Designing an antibody against the crossover junction endodeoxyribonuclease RusA

The target is RusA from Fastidiosibacteraceae: MQYAFTTDYPPSVNNLYVTTKSGKKCLSKRHVKFRNQLYFDAVEQCGRVIKPITGDAKLIVLLSPPDNRVRDVDNALKSLFDGIKKARMINDDSQIKTLYVRMLAKKRGGSCSVKIKAIGASEHD

The starting antibody Fv, numbered sequentially along each chain, is: VH: EVKLVESEGGLVQPGSSMKFSCTASGFTFENYNMAWVRQVPGKGLEWVANIYKDDNSADYLDSLKSRFIISRDNAKNILYLQMSSLKSEDTATYYCARGGKSLVLDYWGQGTTLTVSS VL: DIVMTQSQKFMSTSVGDRVSVTCKASQNIYKFLAWYQQKPGQSPKALIYSASKRFSGVPDRFTGSGSGTDFTLTINNVQSEDLAYFCQQRHPGPMTFGGGTKLEIK

Predicted starting complex, target first:
Amino acid sequence: MQYAFTTDYPPSVNNLYVTTKSGKKCLSKRHVKFRNQLYFDAVEQCGRVIKPITGDAKLIVLLSPPDNRVRDVDNALKSLFDGIKKARMINDDSQIKTLYVRMLAKKRGGSCSVKIKAIGASEHD
Amino acid sequence: EVKLVESEGGLVQPGSSMKFSCTASGFTFENYNMAWVRQVPGKGLEWVANIYKDDNSADYLDSLKSRFIISRDNAKNILYLQMSSLKSEDTATYYCARGGKSLVLDYWGQGTTLTVSS
Amino acid sequence: DIVMTQSQKFMSTSVGDRVSVTCKASQNIYKFLAWYQQKPGQSPKALIYSASKRFSGVPDRFTGSGSGTDFTLTINNVQSEDLAYFCQQRHPGPMTFGGGTKLEIK
Repeated sequence: MQYAFTTDYPPSVNNLYVTTKSGKKCLSKRHVKFRNQLYFDAVEQCGRVIKPITGDAKLIVLLSPPDNRVRDVDNALKSLFDGIKKARMINDDSQIKTLYVRMLAKKRGGSCSVKIKAIGASEHD
Repeated sequence: EVKLVESEGGLVQPGSSMKFSCTASGFTFENYNMAWVRQVPGKGLEWVANIYKDDNSADYLDSLKSRFIISRDNAKNILYLQMSSLKSEDTATYYCARGGKSLVLDYWGQGTTLTVSS
Repeated sequence: DIVMTQSQKFMSTSVGDRVSVTCKASQNIYKFLAWYQQKPGQSPKALIYSASKRFSGVPDRFTGSGSGTDFTLTINNVQSEDLAYFCQQRHPGPMTFGGGTKLEIK
């Protein structure tokens, strides 16, 4: 079982939460928009009913940032993992045992290419 | 022209097995997801199973997955539904359908009727 | 499972009228909704995907709208062969259909 799709560049983990007037933290509007867009892109592009991978998973991420600002490769990952989990491609982030992430050249508007695949026990090694 | 033709239906006793086939033409069969959907007389449509083009993996309605098997032969352009331990509630018209954009079933066969009765 | 509810099983109408068929999802399905038409003795025919996009060859008198949980199929210029309409969610979870809405043409 695997899913492959392209979506928006994920928002930075640094601005993931905002403080409500009651003092509680909740997800920012930017993160909520990204989560919804990821889900829409995944459903439209994968061409199948999305079911959680129940075992260990491999994730391949290609990031095309929207501009030339210096970015750490890992800043986008938390938002991306949360989006994948909310879309029910996995049940828990701990299932991701193999991760390949590469920052590519900028692309107008930014983008994120995602491939997630169930892995067998031998692929752990 | 896209065309989907289900095999002949029948009358069978409870506990019997039956296999439907669906012959596809007018498109590159192996490039499409396929589905079975049934319609119970006087009731709405009920999804039975999907089979996916990339890896031939399948999804089933939970209540049916122990008794029903969807499969395909891409060389012959045939979709199958193997049904076992049939019950009276399996009485329905069964449709072969092609998965189109966004998993919408864009082309349907004429349907074939299964009656499970003693 | 996601329950799709079409609250009106029957609707009376006349040729040339405008009708709105509604469909409600038991949870947010974004725009992952399709509409099908079924004429007597025939198999379903796909009309709309992604809530509002028409399939090729579908007349523009059929218009889909809505998102989230509330969806509408608007049929302009109802014709004598317009009989039954089903909504269907395709994700998340198992594909499920509404119970259908039958037009009773006067």

All structures and binding effects here come from computation, and none has been measured.

What does light F32->L do in CDR-L1? The design ranks higher and becomes the working design. The starting antibody has no reliable placement on the target, whereas light L32 settles against F40 and V43 on a target helix. Leucine plausibly suits this hydrophobic patch, though there are no trustworthy phenylalanine contacts to compare.

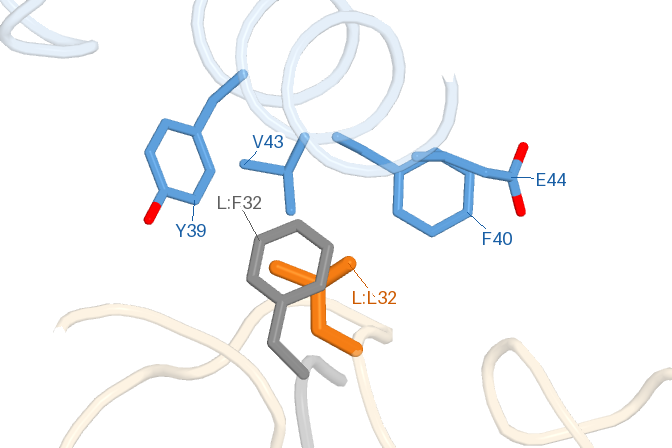
Light F32->L beside target Y39, F40, V43 and E44, with the old side chain gray, the new one orange and the target's residues blue. Dashes in these pictures mark polar contacts in a single prediction; the description keeps to bonds found in a majority of the models.

How does heavy S57->Y fare in CDR-H2? It is predicted to bind worse and is dropped. The serine hydrogen bonds to target R48, but with tyrosine the model cannot place the antibody with confidence. The ring may be too bulky beside this target loop.

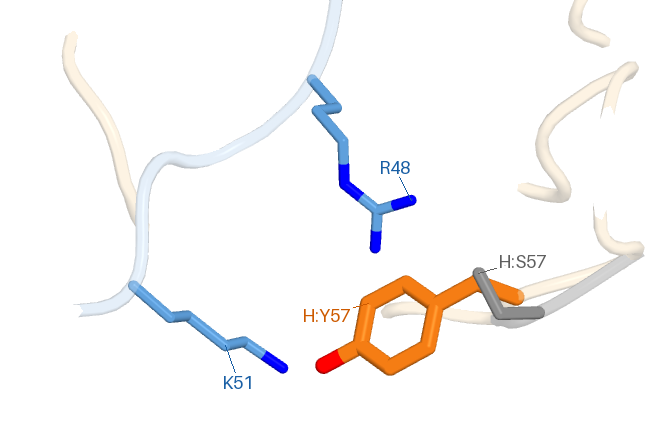
Heavy S57->Y laid onto the earlier design's pose, with target R48 and K51.

What happens with heavy S102->G / heavy L105->M / light R90->S? The combination comes out ahead in the prediction and is carried forward. In CDR-H3, heavy S102 only grazes target E44, while glycine makes a backbone-to-backbone hydrogen bond with it, perhaps by allowing a closer approach. Heavy 105 has no lasting target contact either way.

In CDR-L3, light R90 packs against target V43 and hydrogen bonds to the backbones of target V43 and R48; serine merely brushes V43. Heavy S57 also loses its bond to target R48. The gain comes despite these losses, and no single mutation can claim it.

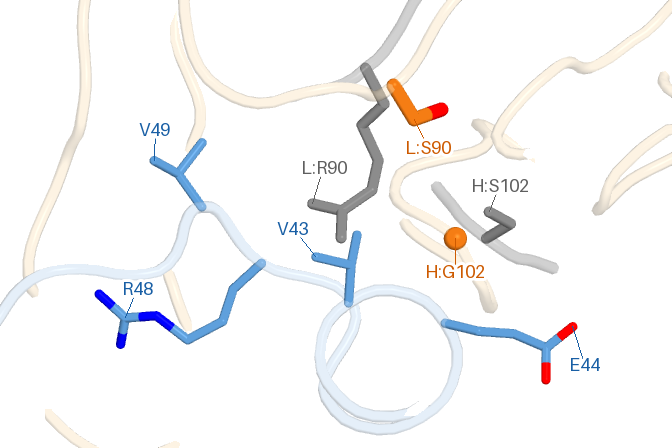
Light R90->S and heavy S102->G with target V43, E44, R48 and V49.

Does the isomer swap light L32->I matter? It ranks lower, so leucine stays. Isoleucine keeps the packing against target F40 and V43 and adds target Y39, so the contacts do not explain the decline. Branching next to the backbone may fit this loop less comfortably.

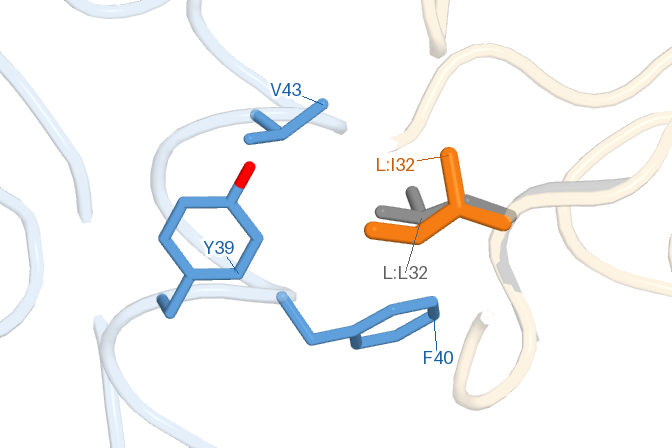
Light L32->I with target Y39, F40 and V43.

What about light Y30->L, also in CDR-L1? This design is predicted to bind better, and the mutation is kept. Tyrosine lies against target N36 and Y39, leucine against N36 alone. A smaller side chain may let the loop sit more easily on the helix: touching more residues need not mean fitting better.

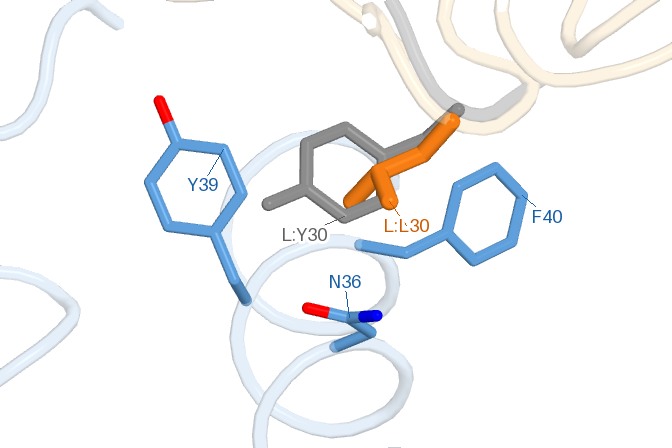
Light Y30->L with target N36, Y39 and F40.

Where does heavy Y52->F / heavy A58->T lead? The pair comes out behind in the prediction and is discarded. Phenylalanine still rests on target R48 but, lacking tyrosine's hydroxyl, loses the hydrogen bond to the backbone of target V49. Heavy 58 goes from grazing target K51 to a backbone hydrogen bond with it.

Elsewhere, heavy S57 regains its bond to target R48 and light Y49 packs against target E44, while heavy D59 loses its salt bridge with target K51. The missing hydroxyl and salt bridge are plausible costs.

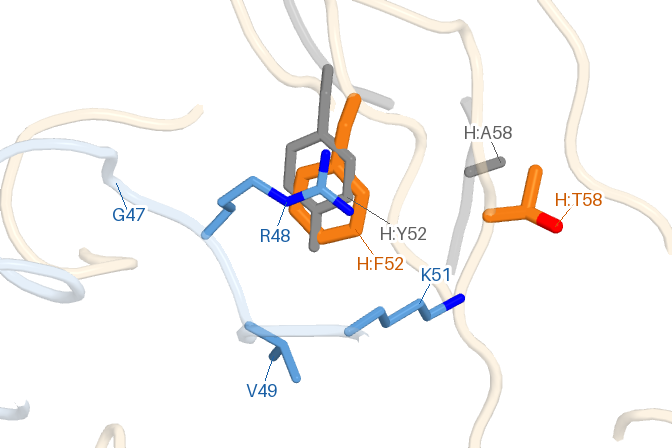
Heavy Y52->F and heavy A58->T with target G47, R48, V49 and K51.

How does the interface take heavy G102->R / light Y49->M? It ranks far lower, and neither mutation is kept. Arginine packs against target E44 and forms a salt bridge with it, but the glycine's backbone bond disappears. Light 49, in the framework, loses its faint touch on target E44.

Heavy S57 picks up a bond to target R48, but in CDR-L2, light S50 leaves target F40 and light K53 loses its own salt bridge with target E44. The arginine may be displacing a partner that the glutamate already has.

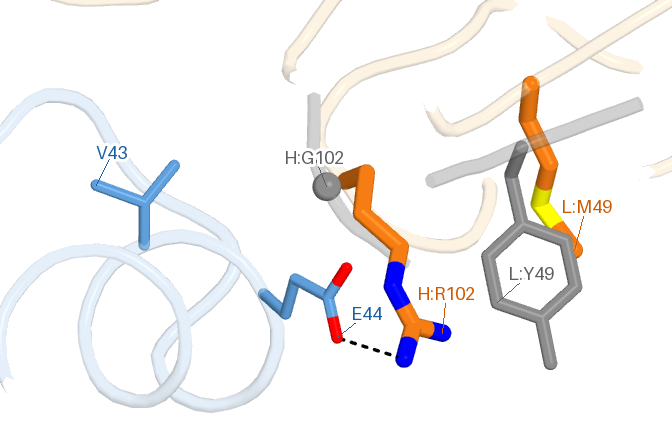
Heavy G102->R and light Y49->M with target V43 and E44.

What comes of heavy S57->D / light G93->R? The design ranks higher and becomes the new working design. Serine by now hardly reaches target R48, whereas aspartate forms salt bridges with both R48 and K51 of the target. Light R93 packs against target V49, which glycine only skims, and light H91 gains a backbone hydrogen bond to target Y39. A short acidic side chain is a natural match for this basic loop, although the two mutations share the credit.

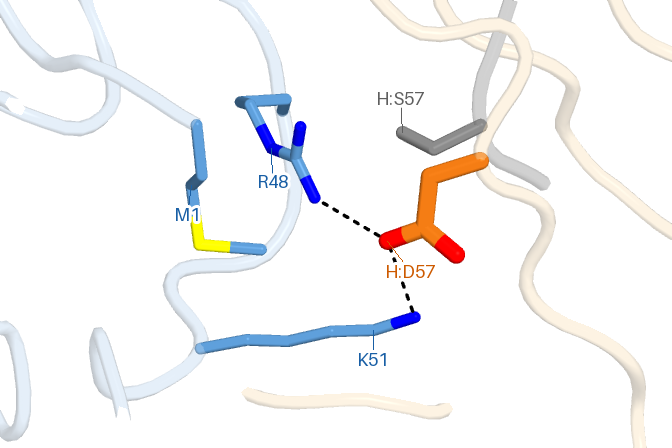
Heavy S57->D with target M1, R48 and K51.

What is the effect of heavy G100->L / light H91->F? Predicted binding is worse, and the working design stands. Heavy 100 only brushes target G47 as either residue, and light 91 keeps its packing and backbone bond with target Y39. The contacts offer no explanation, though CDR-H3 may need the glycine's flexibility.

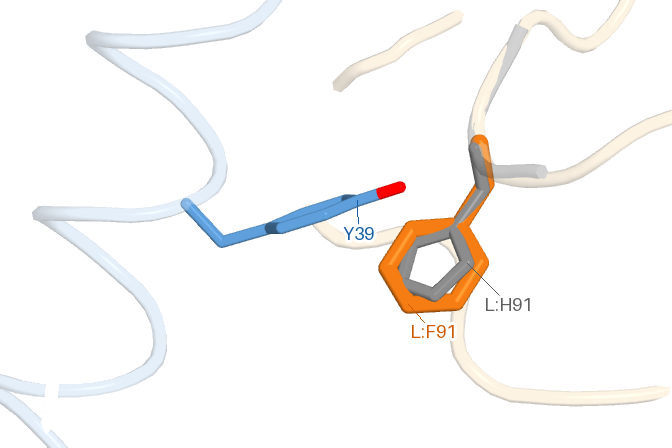
Light H91->F with target Y39.

What does heavy A58->T do alone? It ranks about the same, and alanine is retained. Both residues now bond to target K51 through the backbone, which needs no particular side chain. This hints that heavy Y52->F was the costly half of the earlier pair, although the working design has changed since.

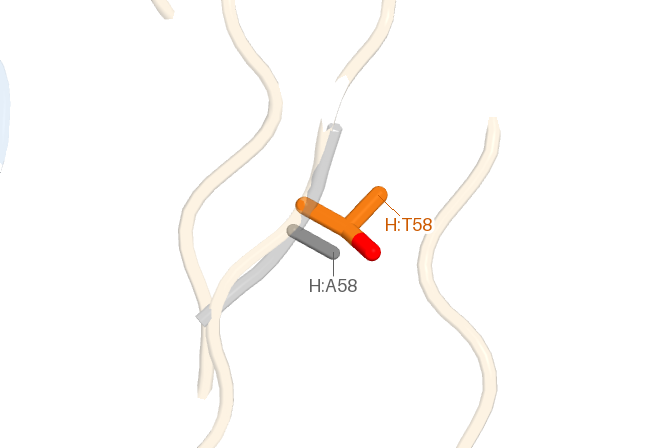
Heavy A58->T, with no target residue near enough to be drawn.

What if light L32->F restores the original residue? The prediction is about level, and leucine remains. Both side chains now cover target Y39, F40 and V43. With phenylalanine, heavy L103 shifts from target V49 to V43, and light H91 adds a hydrogen bond to target Y39 and packing against target V43. Meanwhile, heavy D59 loses its salt bridge with target K51 and heavy G102 its bond to target E44. Leucine's early advantage thus seems to depend on the surrounding sequence.

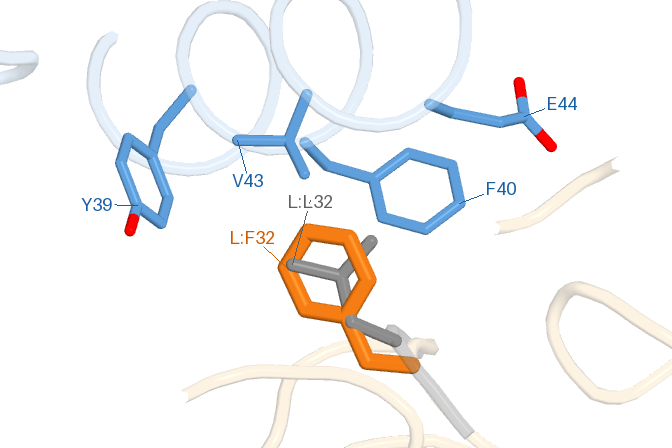
Light L32->F with target Y39, F40, V43 and E44.

How does heavy N33->D play out in CDR-H1? It comes out far behind in the prediction and is rejected. Asparagine hydrogen bonds to the backbone of target G47, while aspartate only skirts target G47 and R48. The amide can donate to a backbone carbonyl and a carboxylate cannot, which probably explains the loss.

Heavy Y52 also trades its bond to the backbone of target V49 for packing. Light H91 exchanges its backbone bond to target Y39 for another hydrogen bond there and packs against target V43.

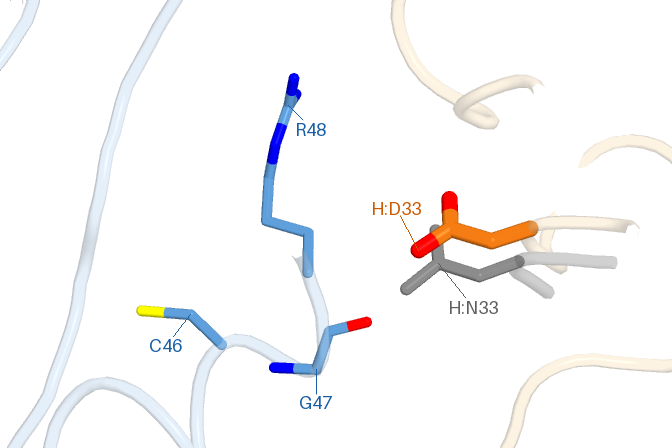
Heavy N33->D with target C46, G47 and R48.

What follows from heavy G99->L / light H91->F? The ranking is essentially unchanged, and the pair is not adopted. Heavy 99 has no stable contact with the target before or after, and phenylalanine meets target Y39 just as histidine does. Light H91->F therefore looks tolerated, which points to heavy G100->L as the likelier cause of the earlier decline.

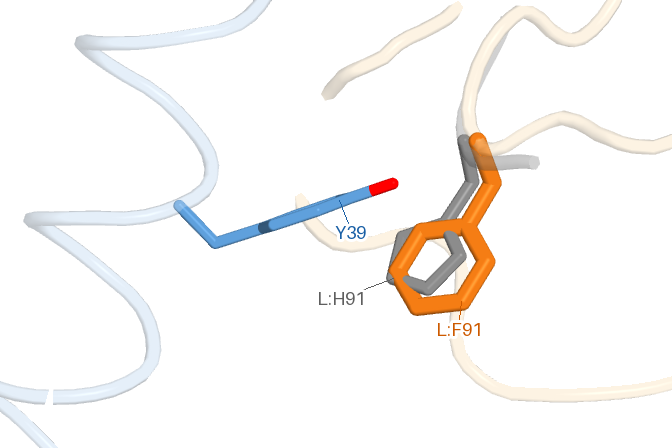
Light H91->F with target Y39.

Where does heavy D55->E / heavy D59->I / heavy G102->H leave the antibody? It is predicted to bind far worse, and the mutations are dropped. Beforehand, heavy D55 forms a salt bridge with target R48, heavy D59 packs against target V49 and pairs with target K51, and heavy G102 bonds to the backbone of target E44. Afterwards, no dependable placement emerges. Lengthening one acid, removing another and adding bulk at the glycine could each contribute.

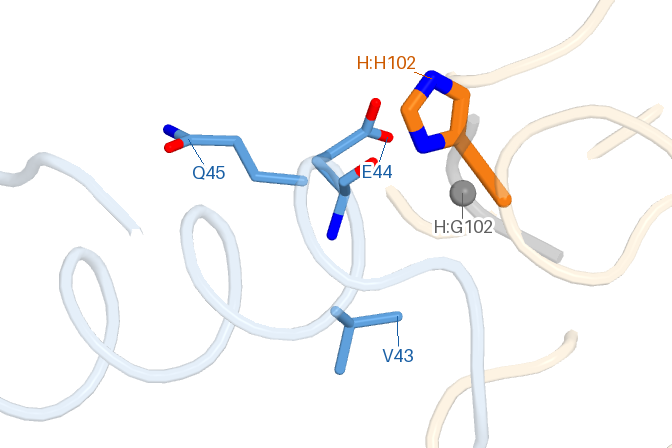
Heavy G102->H with target V43, E44 and Q45.

What does light K31->M / light H91->F / light P92->G change? The design comes out roughly even in the prediction and is not carried forward. Methionine packs against target F40 as lysine does, suggesting that the chain matters more than the charge. Light 91 again holds on to target Y39, and light 92 gives up only a marginal touch on that residue.

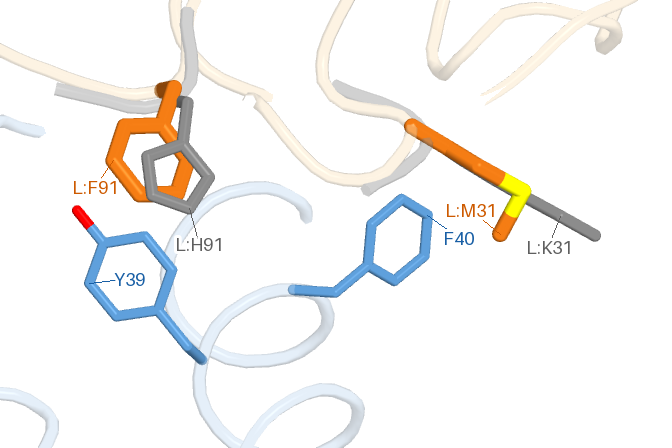
Light H91->F and light K31->M with target Y39 and F40.

How does heavy Y52->N / heavy D55->N / light S90->A turn out? It ranks far lower, leaving the working design in place. Heavy N52 still lies against target R48 but loses the bond to the backbone of target V49. Neutral heavy N55 gives up the salt bridge with target R48 and just grazes target M1. Light 90 brushes target V43 either way.

Heavy D57 also loses its salt bridge with target R48, and light H91 its backbone bond to target Y39. The weakened hold on the basic loop is the likely cause.

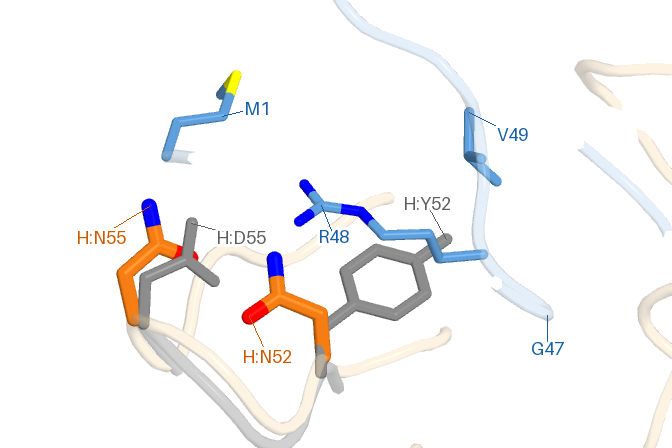
Heavy Y52->N and heavy D55->N with target M1, G47, R48 and V49.

The best design carries heavy S57->D / S102->G / L105->M and light Y30->L / F32->L / R90->S / G93->R. It ranks far higher than the start, and its interface is predicted with confidence.

Its sequence is: VH: EVKLVESEGGLVQPGSSMKFSCTASGFTFENYNMAWVRQVPGKGLEWVANIYKDDNDADYLDSLKSRFIISRDNAKNILYLQMSSLKSEDTATYYCARGGKGLVMDYWGQGTTLTVSS VL: DIVMTQSQKFMSTSVGDRVSVTCKASQNILKLLAWYQQKPGQSPKALIYSASKRFSGVPDRFTGSGSGTDFTLTINNVQSEDLAYFCQQSHPRPMTFGGGTKLEIK

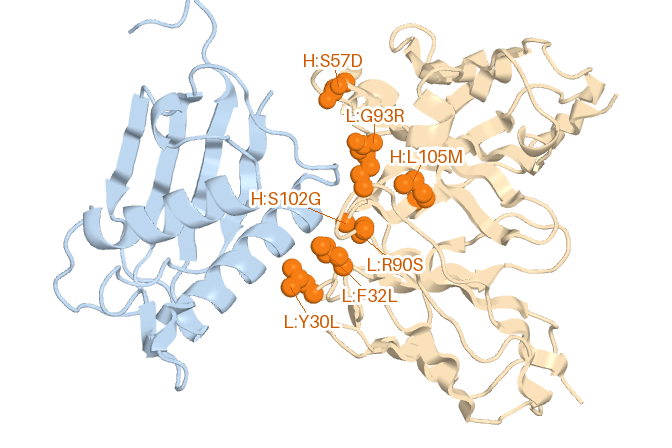
The whole final complex, with the target pale blue, the binder pale orange and side chains that differ from the start as orange spheres.

What, then, does this target want? Along its loop, the predictions favor aspartates at heavy 55, 57 and 59 facing target R48 and K51, with heavy N33 and Y52 hydrogen bonding to the backbones of target G47 and V49. Heavy L103 and light R93 add packing around target V49.

On the helix, they favor leucine at light 30 against target N36, leucine or phenylalanine at light 32 over target Y39, F40 and V43, and a histidine or phenylalanine ring at light 91 against target Y39. Target E44 is best met by the backbone of heavy G102, together with light S50 and K53.

The predictions disfavor tyrosine at heavy 57, aspartate at heavy 33 and isoleucine at light 32. Less certainly, because these mutations come in groups, they advise against bulk at heavy 100 or 102, replacing heavy Y52, and removing the CDR-H2 acids.